Fitting a nanobody to a DUF4296 domain-containing protein

A helical surface that mixes greasy side chains with acids and bases poses a double problem: a binder must cover the nonpolar groups while giving the polar ones partners to replace the water they lose. The site studied here, on a DUF4296 domain-containing protein from Candidatus Uhrbacteria, is such a surface. All structures were predicted, and all changes in binding were computed from them rather than measured.

Target sequence: MNKLILSLAAVSFLGAGCFSQPSDSITPEPIAAPPQEVPSATVPVMNSAAKTESLNLMLEVGQLLIDASTAGVDATQLSAWEEEGYVGSRAIRDEDYEAAVTAFTGLRAKLVAAIAAAQ

Starting nanobody: QVQLQESGGGLVQAGGSLRLSCAASGNIFSILAIGWYRQAPGKEREFVAAIFSTGRTDYADSVKGRFTISRDNAKNTVYLQMNSLKPEDTAVYYCASISGEYWGQGTQVTVSS

The two are predicted to dock like this:
Amino acid sequence: MNKLILSLAAVSFLGAGCFSQPSDSITPEPIAAPPQEVPSATVPVMNSAAKTESLNLMLEVGQLLIDASTAGVDATQLSAWEEEGYVGSRAIRDEDYEAAVTAFTGLRAKLVAAIAAAQ
Amino acid sequence: QVQLQESGGGLVQAGGSLRLSCAASGNIFSILAIGWYRQAPGKEREFVAAIFSTGRTDYADSVKGRFTISRDNAKNTVYLQMNSLKPEDTAVYYCASISGEYWGQGTQVTVSS
């Protein structure tokens, strides 16, 4: 039906034998807007994959900081890595999930190595 | 293992002030960055403020200038002084490690208009 763009003139309306009382517009002029777009369409996609990964990494890094402290890693170094972890957490707050994944992945590697060396 | 416990929540009128406390137990308090987070019903939890083991602080834009976070390492306690409260500050407030590994049980703050 929508494919029938019979917009040409003569059909202005009446013929609308009218059946379907929808009034008068038989041309699809108000197709306003489709897919409503979705002003927020992209947000959901970003939130599903990269967001999930960044949140999981944040939790993993948090546990690794505690593990490193328990293993006896130097407190000054742990404080510096705490600040690195916070960079990732701020990236999450700014919805820059790729930056958060990058920050946490790098910090995870450092923490894993430090814990292994302390054993 | 670290346990965090909040206190100081309550009902207050808009424009008022409230001080929250987060008491931490455990042998690693001195290296923990502690934050305050809040969650209103039906909304996602959001960051409010953080304080690092060095004493450095950070705040969400929505609370800058109104809230002050501080820590007392001798008492293993972090404080959130909340001034100029607004109805939109109504939420359950949680203290937590900024990694999210340790959370308190929450304290209700209600700001009436």

Residues are numbered sequentially along each chain, not by an antibody scheme. Each variant was made from the best design so far, called the incumbent, and compared with it. At the outset, the nanobody's second binding loop, CDR2, lay along the target helix bearing Ser79, Glu82, Glu83, Tyr86 and Arg93. CDR1 also reached target Glu82, while CDR3 touched target Tyr86 and Ile66.

The first variant was I28E+S53Y+G100P. In CDR2, Ser53 had hydrogen-bonded to target Ser79 and Glu82, whereas Ile28 in CDR1 and Gly100 in CDR3 had only grazed target Ser69 and Leu59, respectively. The variant was predicted to bind worse, and the starting design stayed. No reliable binding geometry emerged, so contacts could not explain the loss or assign it to one mutation.

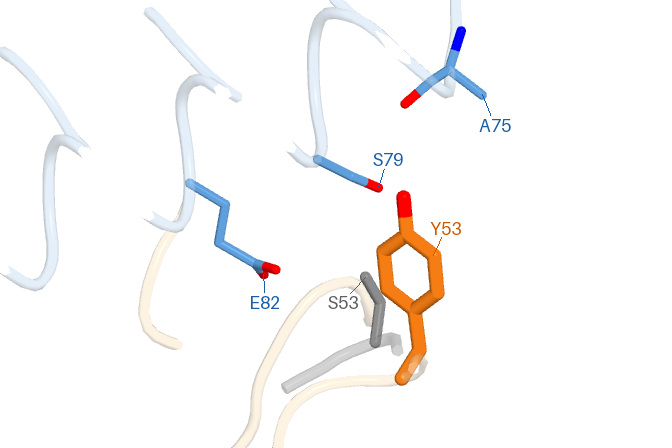
S53Y is laid onto the earlier pose near target Ala75, Ser79 and Glu82, with the old side chain gray, the new one orange and target residues blue. The close-ups each come from a single predicted structure, whose polar contacts are dashed; the description keeps to bonds found in a majority of the models.

A33G+S53R+E101Q also altered all three loops. Binder Ala33 had rested against target Glu82 and bonded to it through the backbone, Ser53 had bonded to target Ser79 and Glu82, and Glu101 had skimmed target Leu59 and Gln63. Predicted affinity rose sharply, making this the incumbent. Gly33 kept the backbone bond, Arg53 kept the bond to Ser79, and Gln101 hydrogen-bonded to both the side chain and backbone of Gln63. A shift in pose also brought binder Ile31 against target Leu65 and Ser69, and binder Leu32 against Leu65. The added bonding and nonpolar burial probably helped, although no single mutation could be credited.

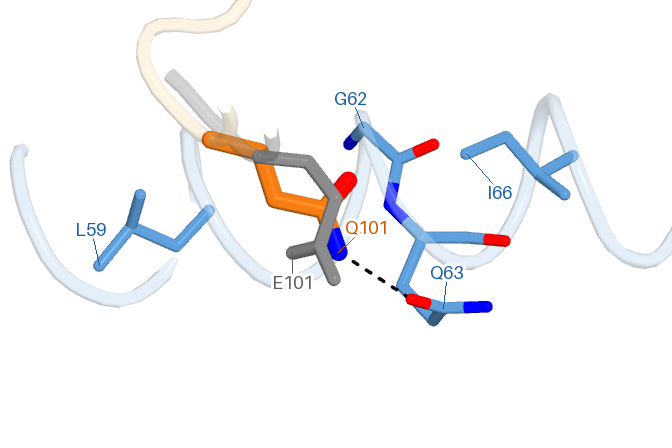
E101Q is shown with target Leu59, Gly62, Gln63 and Ile66.

T54S removed a methyl group from a CDR2 threonine in faint contact with target Ser79 and Glu83. It came out behind in the prediction and was dropped. Ser54 had no lasting contact. The binder moved, gaining hydrogen bonds elsewhere but losing the packing of its Ile31 on target Leu65 and its Arg56 on target Glu83. The methyl may have helped to seat the loop.

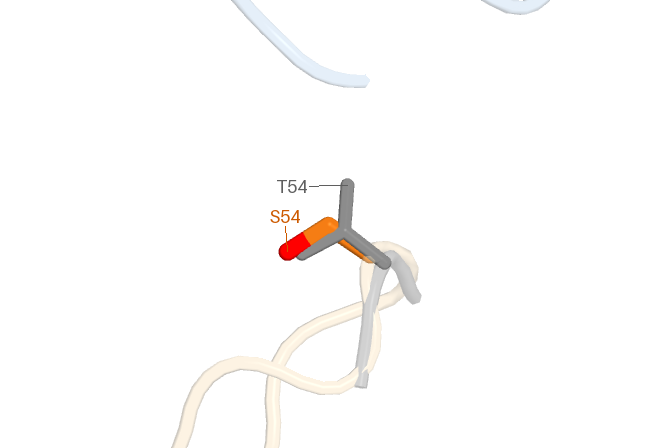
T54S is shown with the old binder laid onto the new pose and no target residue near enough to draw.

S99T added a methyl group in CDR3, where the serine had just reached target Met58, Leu59 and Gly62. Predicted affinity was essentially unchanged, and Ser99 stayed. The threonine only brushed target Met58, Gly62 and Ser89, apparently burying too little extra surface to matter.

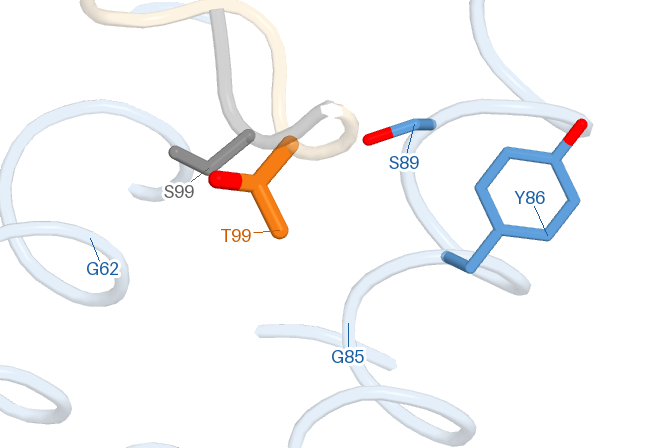
S99T is shown in the new pose with target Gly62, Gly85, Tyr86 and Ser89.

Next door, I98T replaced an isoleucine that had leaned on target Tyr86. This variant was predicted to bind better and became the incumbent. Thr98 still touched the ring and added a backbone hydrogen bond with target Ser89, while binder Thr54 gained a bond to target Glu83. The smaller, more polar side chain may have let the loops settle more favorably in this setting.

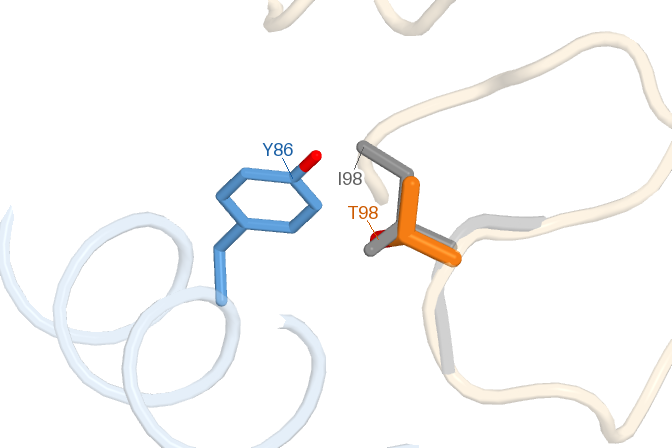
I98T is shown in the new pose beside target Tyr86.

G33P+R53S+T98I+S99T followed. Binder Gly33 had bonded to target Glu82, Arg53 had bonded to target Ser79, Thr98 had engaged target Tyr86 and Ser89, and Ser99 had made only glancing contacts. The prediction was about level, so the incumbent remained. Pro33, which has no backbone NH to donate, lay against Glu82 without the bond, while Ser53 formed bonds to that same acid. Ile98 touched target Tyr86, Thr99 met target Gly62, and binder Thr54 lost its hydrogen bond. Gains and losses may have cancelled.

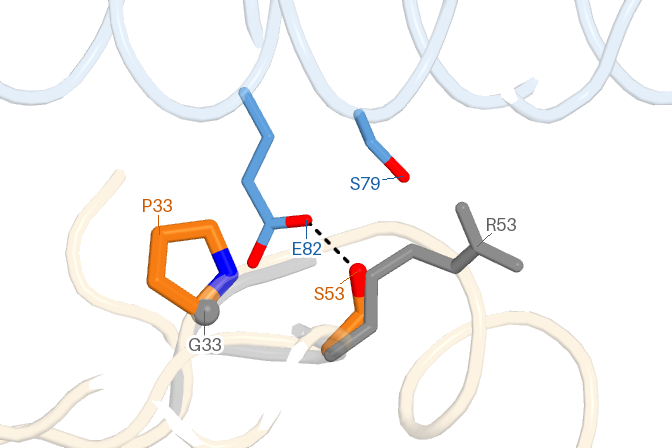
R53S and G33P are shown in the new pose with target Ser79 and Glu82.

I31D put an acid in CDR1, where the isoleucine had nestled against target Leu65, Ile66 and Ser69. Predicted affinity fell steeply, and Ile31 was kept. Asp31 hydrogen-bonded to Ser69 but gave up the nonpolar contacts, and binder Thr54 lost its bond to target Glu83. A hydrogen bond was probably poor compensation for placing a charge beside a greasy patch.

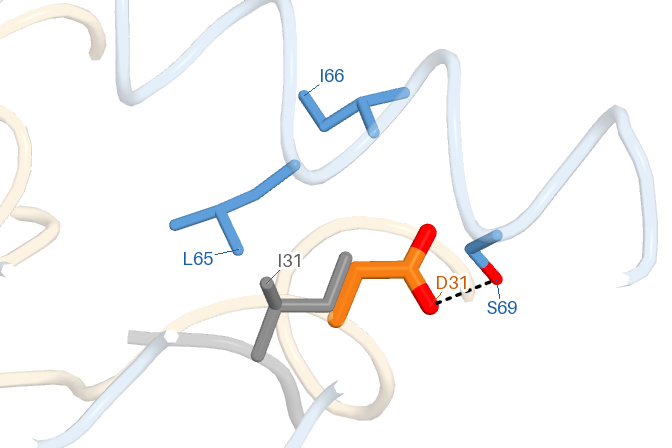
I31D is shown with target Leu65, Ile66 and Ser69.

R53D+S99V+G100F reversed the charge of the arginine that had bonded to target Ser79, and enlarged two CDR3 residues that had hovered by target Met58 and Leu59. The variant was predicted to bind far worse and was discarded. The nanobody adopted a different pose, with Asp53 forming a salt bridge to target Arg93 and Phe100 lying on target Glu82. Repulsion between Asp53 and the target's nearby glutamates may have disfavored the original arrangement, but the CDR3 mutations could also have been responsible.

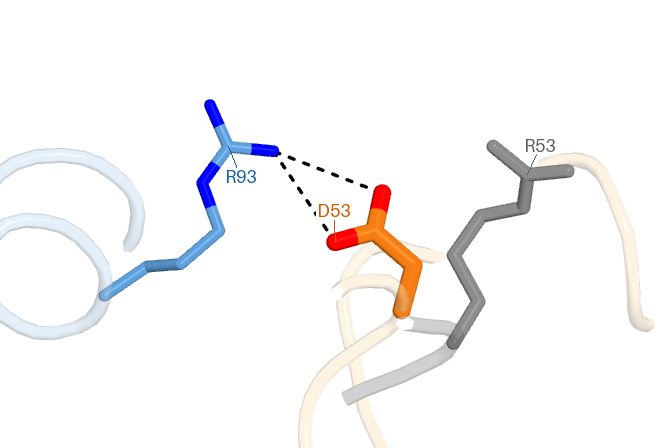
R53D is shown near target Arg93, with the old binder laid onto the new pose.

R56Y exchanged the CDR2 arginine that had formed a salt bridge with target Glu83. Predicted affinity held steady, and the incumbent stood. Tyr56 lay against target Glu83 and Tyr86 and hydrogen-bonded to target Arg90, while binder Thr54 gained packing. These contacts seemed to make up for the lost charge pair.

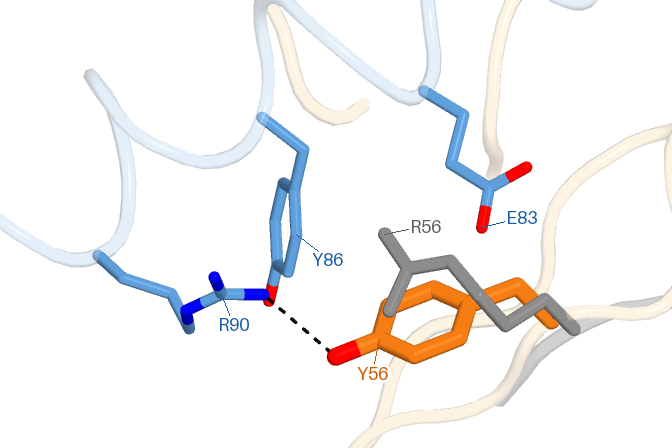
R56Y is shown in the new pose with target Glu83, Tyr86 and Arg90.

R53F placed an aromatic ring where the arginine had both touched and hydrogen-bonded to target Ser79. Predicted affinity was much lower, so Arg53 stayed. There was no dependable pose from which to read contacts. Together with the earlier variant containing Tyr53, the result suggested that a rigid ring suited this polar spot less well than a small serine or a flexible arginine.

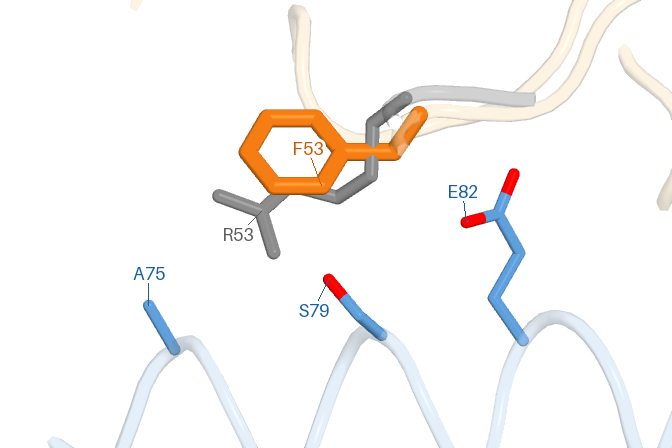
R53F is laid onto the earlier pose near target Ala75, Ser79 and Glu82.

I31L moved a branch in the side chain that sat against target Leu65, Ile66 and Ser69. The mutation was expected to reduce affinity and was not retained. Leu31 kept all those partners and also reached target Leu78, so the contacts did not explain the loss. Shape may have mattered here as well as hydrophobicity.

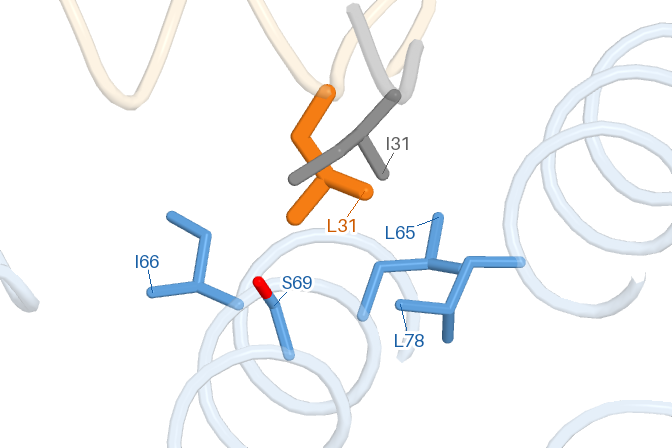
I31L is shown with target Leu65, Ile66, Ser69 and Leu78.

S99F introduced a ring at the CDR3 serine that had scarcely met target Met58, Leu59 and Gly62. Predicted affinity rose, and the variant became the incumbent. Phe99 lodged among target Met58, Val61, Gly62, Leu65, Glu82, Gly85, Tyr86 and Phe104. Lacking side chains, the two glycines probably left a hollow between the helices that phenylalanine could fill and threonine could not. That burial apparently outweighed the loss of binder Gln101's bonds to target Gln63 and of binder Ala50's contact with target Tyr86.

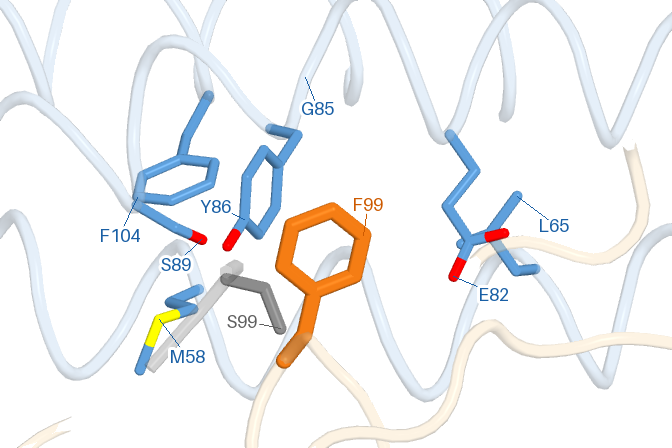
S99F is shown with target Met58, Leu65, Glu82, Gly85, Tyr86, Ser89 and Phe104.

T54S was then tried in this new background, where Thr54 both pressed against target Glu83 and hydrogen-bonded to it. Predicted affinity was lower, leaving the incumbent in place. Ser54 kept the bond but not the packing. Binder Ala50 regained target Tyr86, but Phe99 slipped away from target Val61 and Tyr86, again suggesting that the methyl influenced how the whole binder sat.

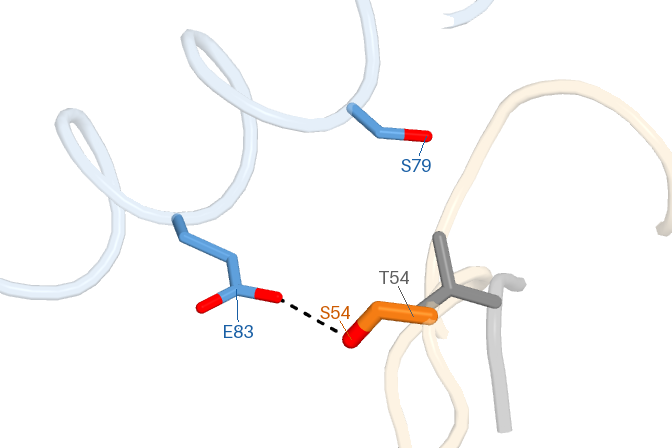
T54S is shown with target Ser79 and Glu83.

F52W+R56F+D58E+G100V mainly altered CDR2. Phe52 had covered target Glu82, Glu83 and Tyr86, and Arg56 had paired with that Glu83. Asp58 had hydrogen-bonded to target Tyr86 and formed a salt bridge with target Arg93, while Gly100 had grazed target Leu59. The variant came out far behind in the prediction and was set aside. Trp52 retained only Tyr86, Phe56 found no stable partner, and Val100 remained peripheral. Glu58 paired with target Arg90 and Arg93 but left Tyr86. Losing the hold on Glu83 may have contributed, though the individual effects could not be separated.

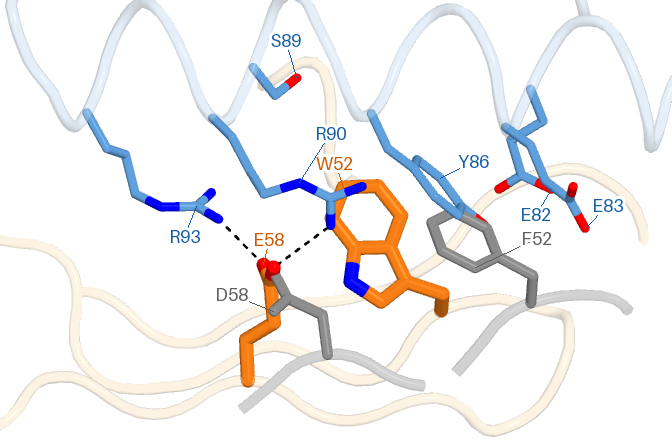
D58E and F52W are shown with target Glu82, Glu83, Tyr86, Ser89, Arg90 and Arg93.

D58S changed only the aspartate that had linked target Tyr86 and Arg93. Predicted affinity fell a long way, and Asp58 was retained. Ser58 still touched the tyrosine, but the hydrogen bond and salt bridge were gone, and binder Phe99 also lost contact with that ring. The short carboxylate was probably valuable because it could satisfy a hydroxyl and a positive charge at once.

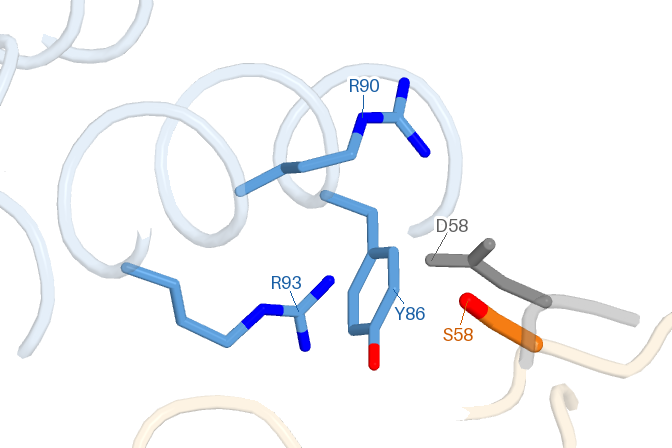
D58S is shown with target Tyr86, Arg90 and Arg93.

F52Y added a hydroxyl to the CDR2 ring lying across target Glu82, Glu83 and Tyr86. It was predicted to bind about equally well, and Phe52 stayed. Tyr52 covered the same residues. Binder Arg53 traded its bond to target Ser79 for packing and a backbone bond with Glu82, while binder Asp58 lost its bond to Tyr86 and Phe99 its contact there. The ring seemed to do the work, with no net benefit from the hydroxyl.

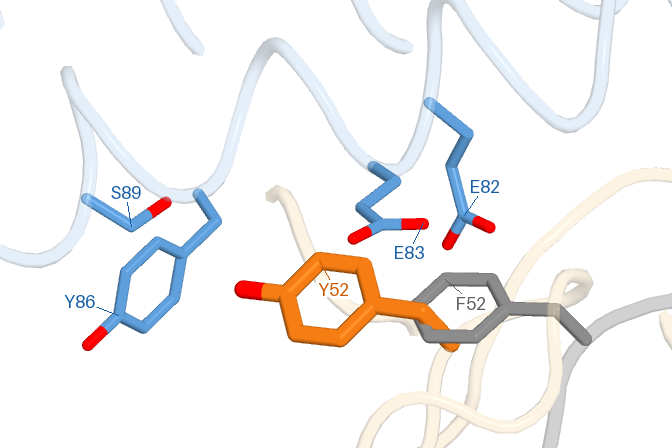
F52Y is shown with target Glu82, Glu83, Tyr86 and Ser89.

In F29L+S30G+T54S+T98I, the two CDR1 residues had made no persistent target contact. Thr54 had bonded to target Glu83, and Thr98 by now bonded to target Glu82 while touching target Tyr86. The combination was expected to enhance affinity and became the incumbent. Leu29 and Gly30 still lacked steady partners, Ser54 made only light contact, and Ile98 rested on Glu82. Binder Arg53 gained contact with target Leu78 and a backbone bond with Glu82, and binder Ala50 returned to Tyr86, although Phe52 and Phe99 each lost some packing. The contacts gave no clear explanation. Since T54S alone had lowered predicted affinity and T98I undid an earlier gain, their effects may have depended on the surrounding loops, or been outweighed by the CDR1 mutations.

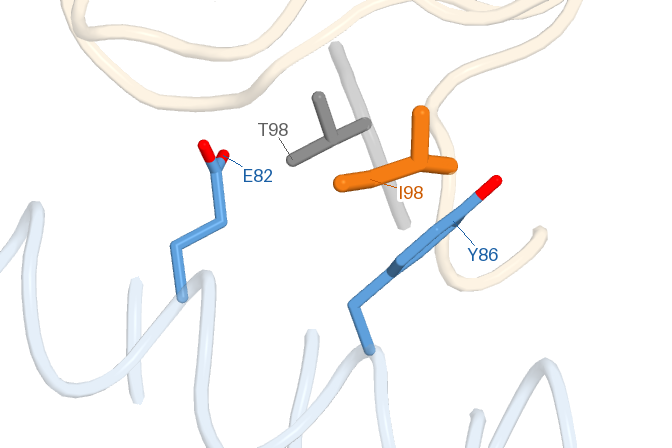
T98I is shown with target Glu82 and Tyr86.

That variant was the best overall and was predicted to bind far better than the starting nanobody. It carried F29L+S30G+A33G+S53R+T54S+S99F+E101Q, and its interface was modelled with confidence. Beyond the binding loops, framework residues Gln1, Arg45, Tyr94 and Trp103 met a target loop that includes Pro28, Ala33, Pro34 and Gln36.

Final nanobody: QVQLQESGGGLVQAGGSLRLSCAASGNILGILGIGWYRQAPGKEREFVAAIFRSGRTDYADSVKGRFTISRDNAKNTVYLQMNSLKPEDTAVYYCASIFGQYWGQGTQVTVSS

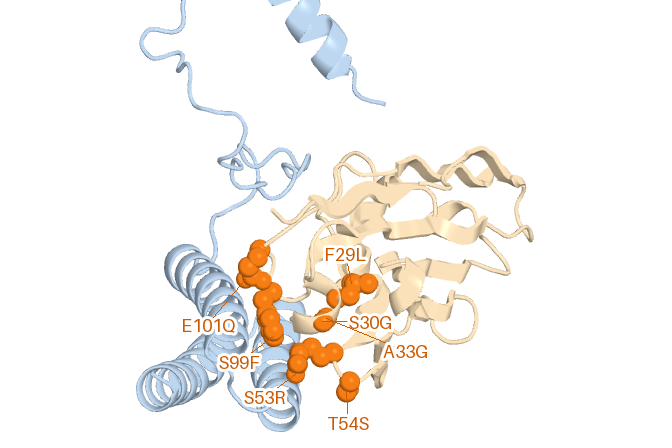
The final complex is shown with the target pale blue, the binder pale orange and the side chains that differ from the start as orange spheres.

On the nonpolar side of this site, the predictions favored a binder with phenylalanine at position 99, reaching between the helices near target Gly62 and Gly85, and isoleucine at 31, beside target Ile66. On the polar side, they favored aspartate at 58 for target Tyr86 and Arg93, and a hydrogen-bonding arginine or serine at 53 for target Ser79 and Glu82. Binder position 52 accepted phenylalanine or tyrosine, and 56 accepted arginine or tyrosine. Binder Gly33 and Gln101 were favored only as part of a group, and the choices at 54 and 98 appeared to depend on context, with threonine preferred when each was tested alone. The predictions argued against aspartate or even leucine at 31, an aromatic ring at 53, loss of the acid at 58, and replacing the CDR2 contacts at 52, 56 and 58 all at once.